# A nanobody against the La-related protein 7 homolog

The target is the HTH La-type RNA-binding domain of the La-related protein 7 homolog from Euplotes aediculatus.

Target sequence: SKSPSLTIPKLQKQLEFYFSDANLYNDSFLRKLVLKSGEQRVEIETLLMFKKIRSLLKEHYGENYLILKANNDEYIKFICECVKGSRYIRLTKDKLAIKRKKKFDNRT

Starting nanobody, numbered sequentially along the chain: EVQLVESGGGVVQPGGSLRLSCAASGFTSDAYIEYWYRQAAGIERELIASILFDGDTDYVKSVKGRFTISRDNSENTMYLQMNSLRAEDTGLYYCAKREIPLFGSDGPSRRRIIYWGQGTLVTVSS

Predicted structure:
């Protein structure tokens, strides 16, 4: 699209919510994704499969949206743009995953 | 070892119907995405439909309303029901499957590996 999408801040807020303490304490599936490795990273390609993320991508891309392509590099790059500037989440060095800026402490 | 085997291709008249099957074996993840692609002579292989492990589906415009992707988990088999077939639907139809890394990994992962079947030929002609 030729203008900055209203979807960018919506996607950032949705991603921040997923990684929030409140969500991770209540959502065992996403908590398991975060905790399964010492890095506490969640792959962007995995996040592309979430219904809310798919809905927001469809809002942005319209009829050009084809969910679940073999090559999702375009969508991964778009998610990377949505993470920039967040106070709560950041990209991994390889730009393929998202982490919390503060490590999740499952005991608190 | 992982394997995908398509079947059900054949010759059909325009307006007819055909059902393709893709039997999968050797995959171990509960999270995956499956695809149907097709390739006509002189054209790059194109995605036509996909189904996610949660049952959500997507279709390209040229087949939407005419083709239906579905899955039988008990038989580990994906299907493509093709109705109202047209001459432009002629081609080699491939199933494909990718495992999704729901529980992430520390290294290069199988999340970008797509496994392909050998293809089944569909010919729509009078």
């Amino acid at each position: 699209s030729k203008s900055p999408s209203l979807t960018i801040p919506k996607l950032q807020k949705q991603l921040e919510f997923y990684f929030s303490d409140a969500n991770l304490y209540n959502d065992s599936f996403l908590r398991k994704l975060v905790l399964k490795s010492g890095e506490q990273r969640v792959e962007i390609e995995t996040l592309l499969m979430f219904k809310k993320i798919r809905s927001l991508l469809k809002e942005h891309y319209g009829e050009n949206y084809l969910i679940l392509k073999a090559n999702n590099d375009e969508y991964i790059k778009f998610i990377c743009e949505c993470v920039k500037g967040s106070r709560y989440i950041r990209l991994t060095k390889d730009k393929l995953a998202i982490k919390r800026k503060k490590k999740f402490d499952n005991r608190t | 070892e992982v394997q995908l085997v398509e079947s059900g291709g054949g010759v059909v008249q325009p307006g007819g119907s055909l059902r393709l099957s893709c039997a999968a074996s050797g995959f171990t993840s509960d999270a995956y995405i499956e695809y149907w692609y097709r390739q006509a002579a002189g054209i790059e292989r194109e995605l036509i439909a996909s189904i996610l492990f949660d049952g959500d589906t997507d279709y390209v415009k040229s087949v939407k309303g005419r083709f239906t992707i579905s899955r039988d988990n008990s038989e580990n088999t994906m299907y493509l029901q093709m109705n109202s077939l047209r001459a432009e639907d002629t081609g080699l139809y491939y199933c494909a499957k990718r495992e999704i890394p729901l529980f992430g990994s520390d290294g290069p992962s199988r999340r970008r590996i797509i496994y392909w079947g050998q293809g089944t030929l569909v010919t729509v002609s009078s």

All structures and binding outcomes here are computed predictions, not laboratory measurements.

## Charged side chains in CDR2 and CDR3

Round 1. In the starting design, our first reference, binder D56 forms a salt bridge with target R54. How does D56→E alter recognition of the target?

Result: Predicted recognition is essentially unchanged, so the reference stays. The longer glutamate reaches target R54, K58 and I67, but hydrophobic contacts lost elsewhere may offset this gain.

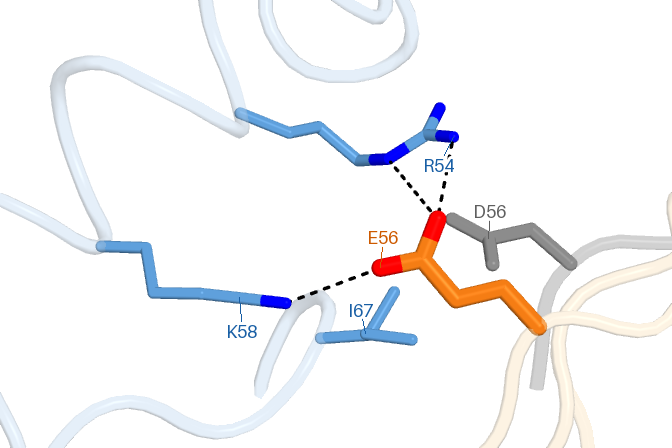
D56→E, with the old side chain in gray, the new one in orange, and target R54, K58 and I67 in blue. Only one of the repeated predictions is pictured each time, with dashes for its possible hydrogen bonds; the discussion ignores those that don't recur across predictions.

Round 2. Binder R98, in CDR3, pairs with target E45 and hydrogen-bonds to the backbone of target A70. What does R98→N do to affinity?

Result: It leaves predicted affinity about the same and is not kept. N98 has no stable partner, but new contacts elsewhere, including binder D56 with target K58, may compensate.

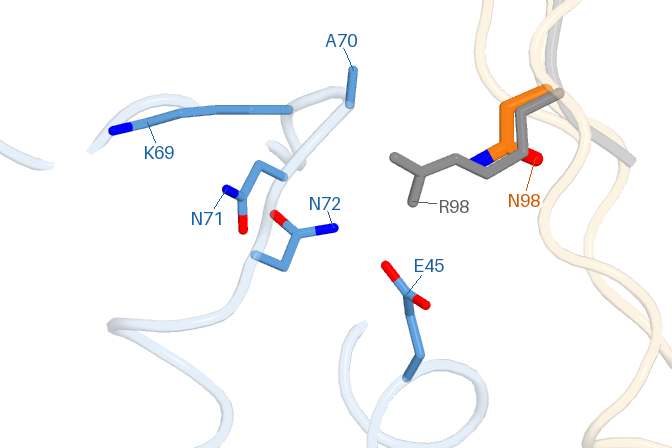
R98→N beside target E45, K69, A70 and N72.

Round 3. Binder Y59 grazes target L66, binder R98 holds target E45 and A70, and binder D106 lies near the like-charged target E39. Would Y59→L/R98→N/D106→N make binding worse or better?

Result: Neither, by prediction, and the reference stands. L59 still grazes target L66, and neither asparagine makes a lasting contact. Relief of charge repulsion may balance the lost salt bridge, though R98→N is also neutral alone.

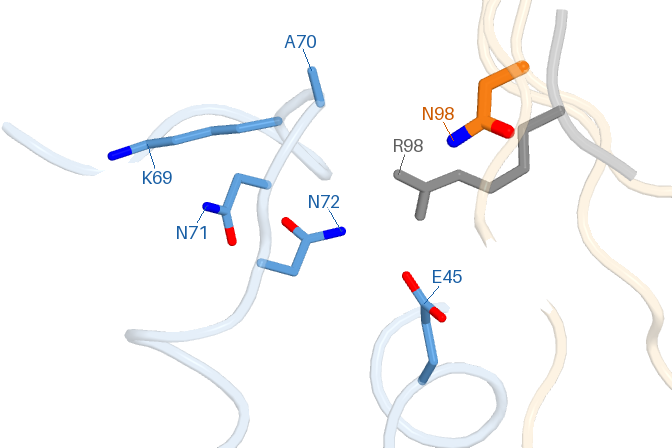
R98→N with target E45 and K69 through N72.

## CDR1 and the CDR3 loop

Round 4. Binder I33, in CDR1, rests against target L68, while binder R112, in CDR3, only brushes target E45. What would you expect from I33→V/R112→S?

Result: Expect stronger binding; this variant becomes the reference. V33 touches target I67 and L68, and S112 hydrogen-bonds to target E45 through both backbone and side chain. A small hydroxyl group may fit beside this carboxylate better than a long arginine, but either mutation could account for the gain.

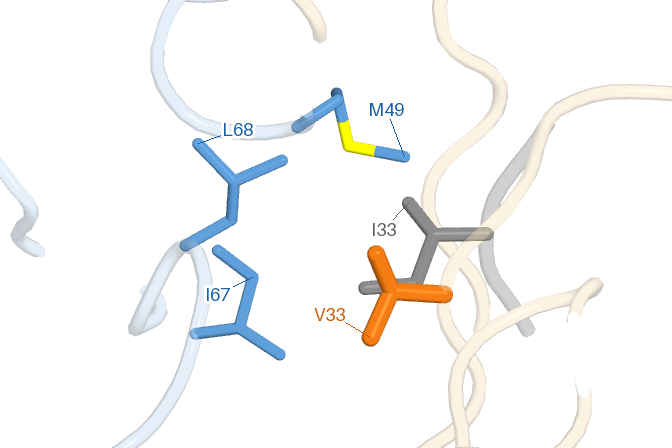
I33→V near target M49, I67 and L68.

Round 5. Binder V33 contacts target I67 and L68, binder S105 has no stable partner, and binder S112 bonds to target E45. Would you call V33→I/S105→G/S112→R a stronger or weaker binder?

Result: Weaker, as modelled, so the reference holds. I33 meets the same target residues as valine, but R112 loses the hydrogen bonds to target E45. That loss is a plausible cause, although the other mutations may contribute.

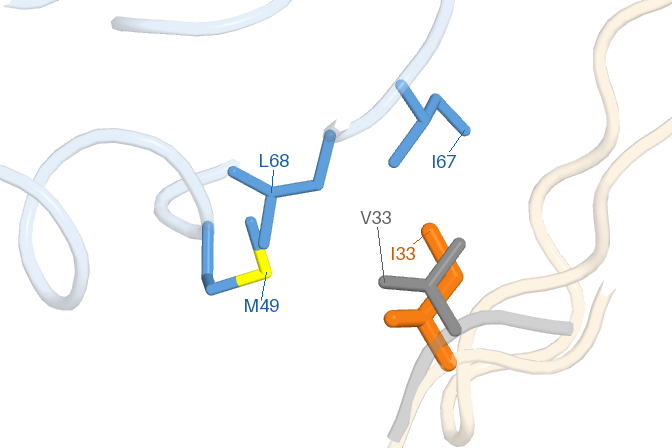
V33→I near target M49, I67 and L68.

Round 6. Binder A31, in CDR1, makes no lasting contact with the target. How does A31→F alter recognition?

Result: Predicted recognition improves, and F31 joins the reference. It has no stable partner in this model either, so its own contacts do not explain the gain. The effect may be indirect: binder R98 and P101 now engage target E45, and binder D106 hydrogen-bonds to target S37.

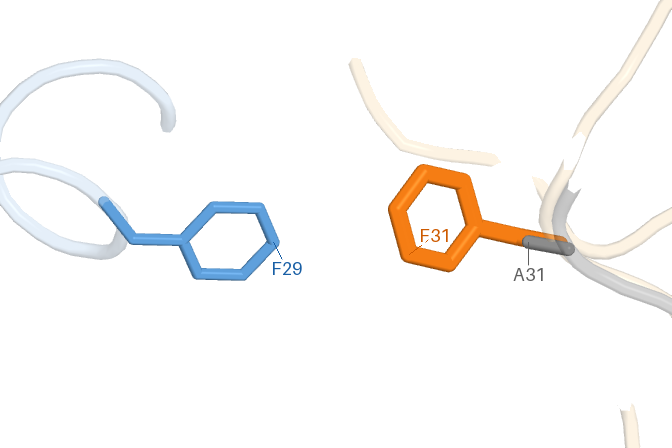
A31→F with target F29.

Round 7. In CDR3, binder P101 touches target E45 and bonds through its backbone to target T46, while binder L102 skims target F29, L33 and T46. What does P101→L/L102→T do to affinity?

Result: Computed affinity hardly moves, and neither mutation is kept. L101 lies against target F29, L33 and T46, and the T102 backbone bonds to target K36. Salt bridges from CDR2 to target K58 disappear, perhaps cancelling the benefit.

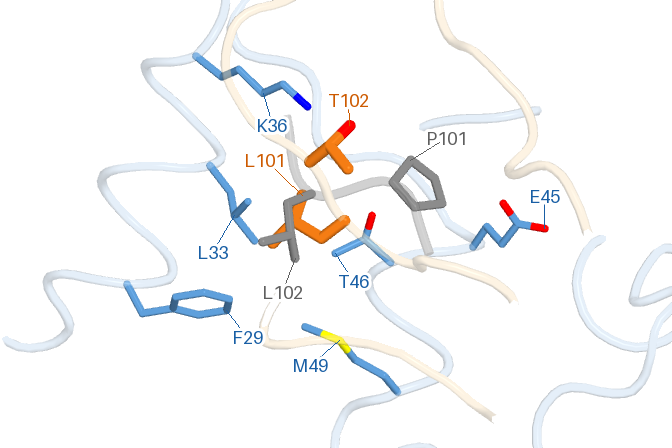
P101→L/L102→T among target F29, L33, K36, E45 and T46.

## CDR2 and its neighbouring loops

Round 8. Binder E34 has no stable target partner, binder L52 touches target M49 and R54, and binder D56 pairs with target R54 and K58. Hypothetically, would E34→M/L52→V/D56→E make binding worse or better?

Result: Better, by prediction, and all three enter the reference. V52 keeps the contact with target R54, E56 keeps the salt bridges, and M34 makes no lasting contact. Binder F31 gains contacts with target T46 and M49. Since D56→E alone is neutral in round 1, the other mutations or the combination may help the loops settle.

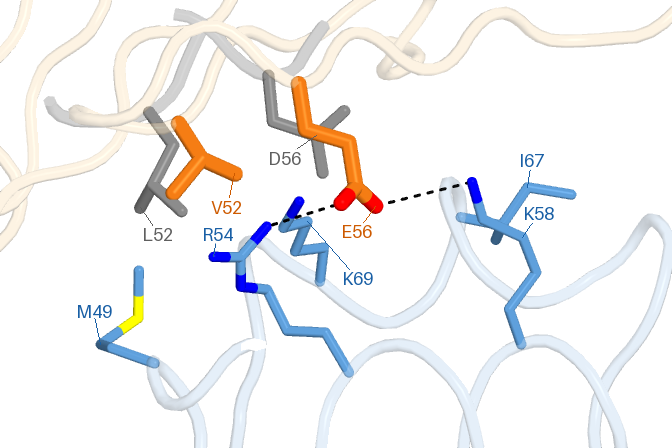
L52→V/D56→E facing target M49, R54 and K58.

Round 9. In CDR3, binder G104 grazes target E43, and binder P108 has no regular partner. What would you expect from G104→P/P108→I?

Result: Expect roughly unchanged binding, with the reference retained. P104 makes no lasting contact, and I108 only brushes target R41. Moving a proline changes backbone flexibility, but this stretch probably engages the target too little for that to matter.

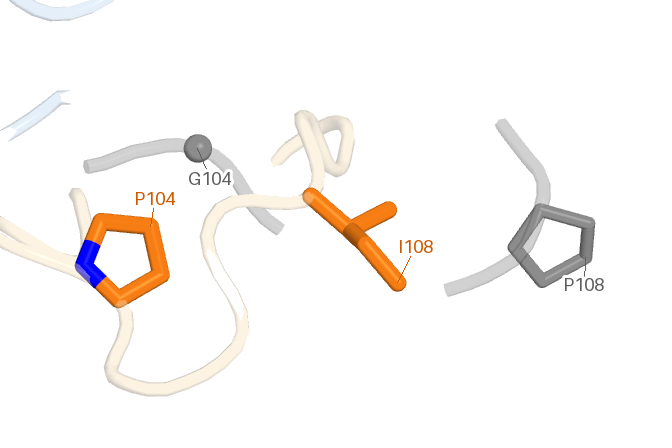
G104→P/P108→I, with the old binder laid onto the new pose.

Round 10. Binder F31 now sits among target F29, T46, M49 and F50. Binder V52 touches target R54, and binder R110 skims target E45. Would you call F31→L/V52→L/R110→S stronger or weaker?

Result: Neither; predicted binding is comparable, and the reference stays. L31 keeps only glancing contact with target F29 and T46. Meanwhile L52 reaches target M49, R54 and I67, and S110 hydrogen-bonds to target E43, possibly making up for the missing ring.

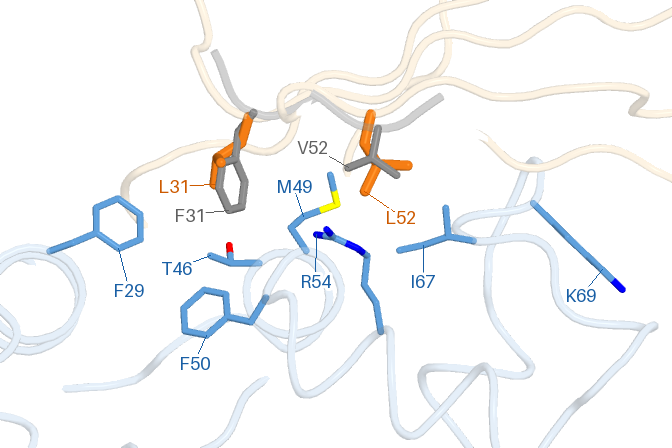
F31→L/V52→L with target F29, T46, M49, F50, R54 and I67.

## Around target M49, E45 and T46

Round 11. Binder V33 rests against target M49. How does V33→T alter recognition?

Result: Modelled recognition is about the same, so V33 remains. Threonine, similar in size but more polar, only grazes target M49. Close contact here may be dispensable, or a new salt bridge from binder E44 to target K69 may compensate.

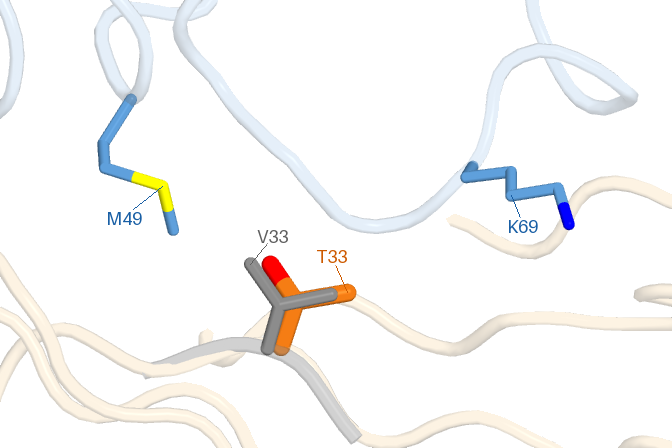
V33→T beside target M49 and K69.

Round 12. Binder V52 touches target R54, binder F53 touches target M49, and binder F103 lies across target K32, L33 and K36. What does V52→Y/F53→W/F103→Y do to affinity?

Result: It reduces predicted affinity, and the reference stands. Y103 preserves the old contacts, and Y52 adds target M49 and a hydrogen bond to target Y65. However, W53 only skims the target, and binder F31 and V33 lose their hold on target M49. The larger CDR2 rings may crowd CDR1 away.

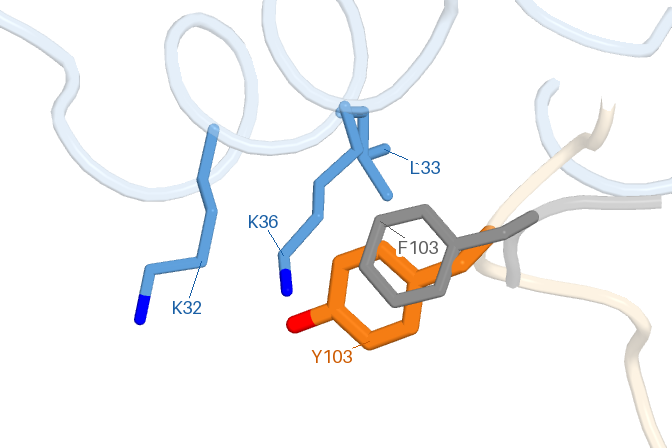
F103→Y against target K32, L33 and K36.

Round 13. Binder T57, in CDR2, brushes target K58, and binder S112 hydrogen-bonds to target E45. Would T57→K/S112→R make binding worse or better?

Result: Far worse, by prediction, so neither is kept. R112 trades serine's hydrogen bonds for a salt bridge with target E45, K57 finds no stable partner, and binder F31 loses target T46 and M49. Arginine's bulk may shift the loops, and lysine may be repelled by target K58; this round cannot separate the two.

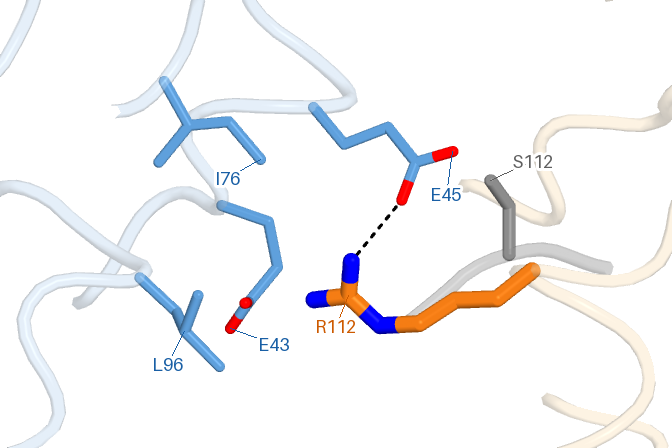
S112→R with target E43, E45, I76 and L96.

Round 14. Binder F53 leans on target M49, and the backbone of binder P101 bonds to target T46. What would you expect from F53→L/P101→T?

Result: Expect much the same binding, with no change of reference. L53 only grazes target M49, suggesting the ring is not essential. T101 retains the hydrogen bond, probably because a backbone bond needs no particular side chain.

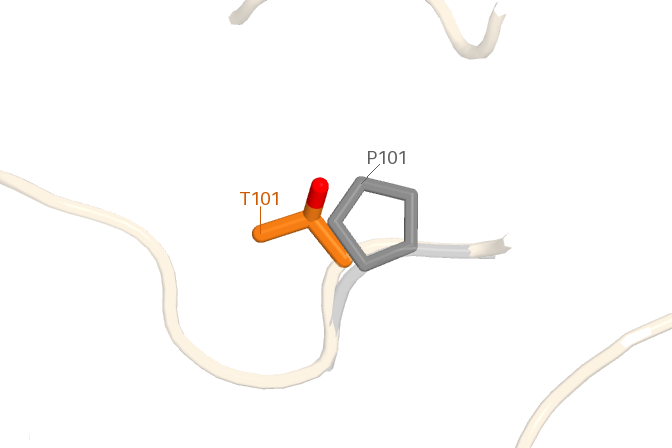
P101→T in the binder.

## The whole interface

The best design carries A31→F/I33→V/E34→M/L52→V/D56→E/R112→S and is predicted to bind far better than the start.

Its sequence: EVQLVESGGGVVQPGGSLRLSCAASGFTSDFYVMYWYRQAAGIERELIASIVFDGETDYVKSVKGRFTISRDNSENTMYLQMNSLRAEDTGLYYCAKREIPLFGSDGPSRRSIIYWGQGTLVTVSS

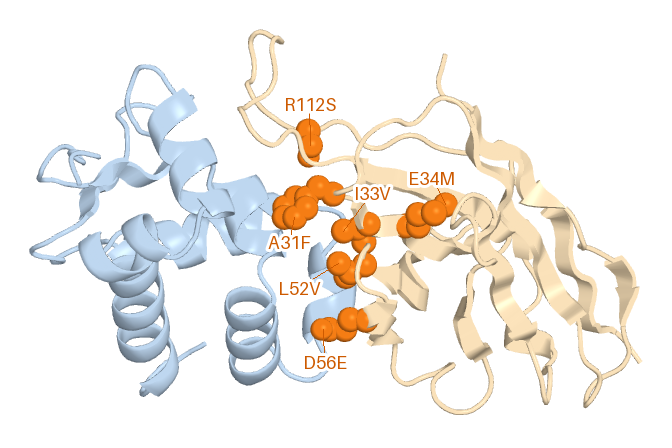
The final complex, with the target in pale blue, the binder in pale orange, and side chains that differ from the start as orange spheres.

The predictions favor a binder with an acidic CDR2 facing the target's basic residues. Binder D54, E56 and D58 together pair with target R54, K58 and K69, and either acid serves at position 56.

They also favor hydrophobic cover for the target's helices. Binder F31, V33, F53 and I100 surround target M49, while binder L102 and F103 cover target F29, K32, L33 and K36. Only A31→F improves predicted binding as a lone mutation, though leucine is tolerated there alongside other changes.

Around target E45, the favored arrangement has a small hydrogen-bonding serine at binder position 112, with salt bridges from binder R111 and R98, the latter replaceable in the starting design.

The predictions disfavor combinations that put arginine at binder position 112, especially with lysine at 57, or that enlarge positions 52 and 53 together. Each variant predicted to bind worse also gains contacts somewhere, so weigh every new contact against those it displaces.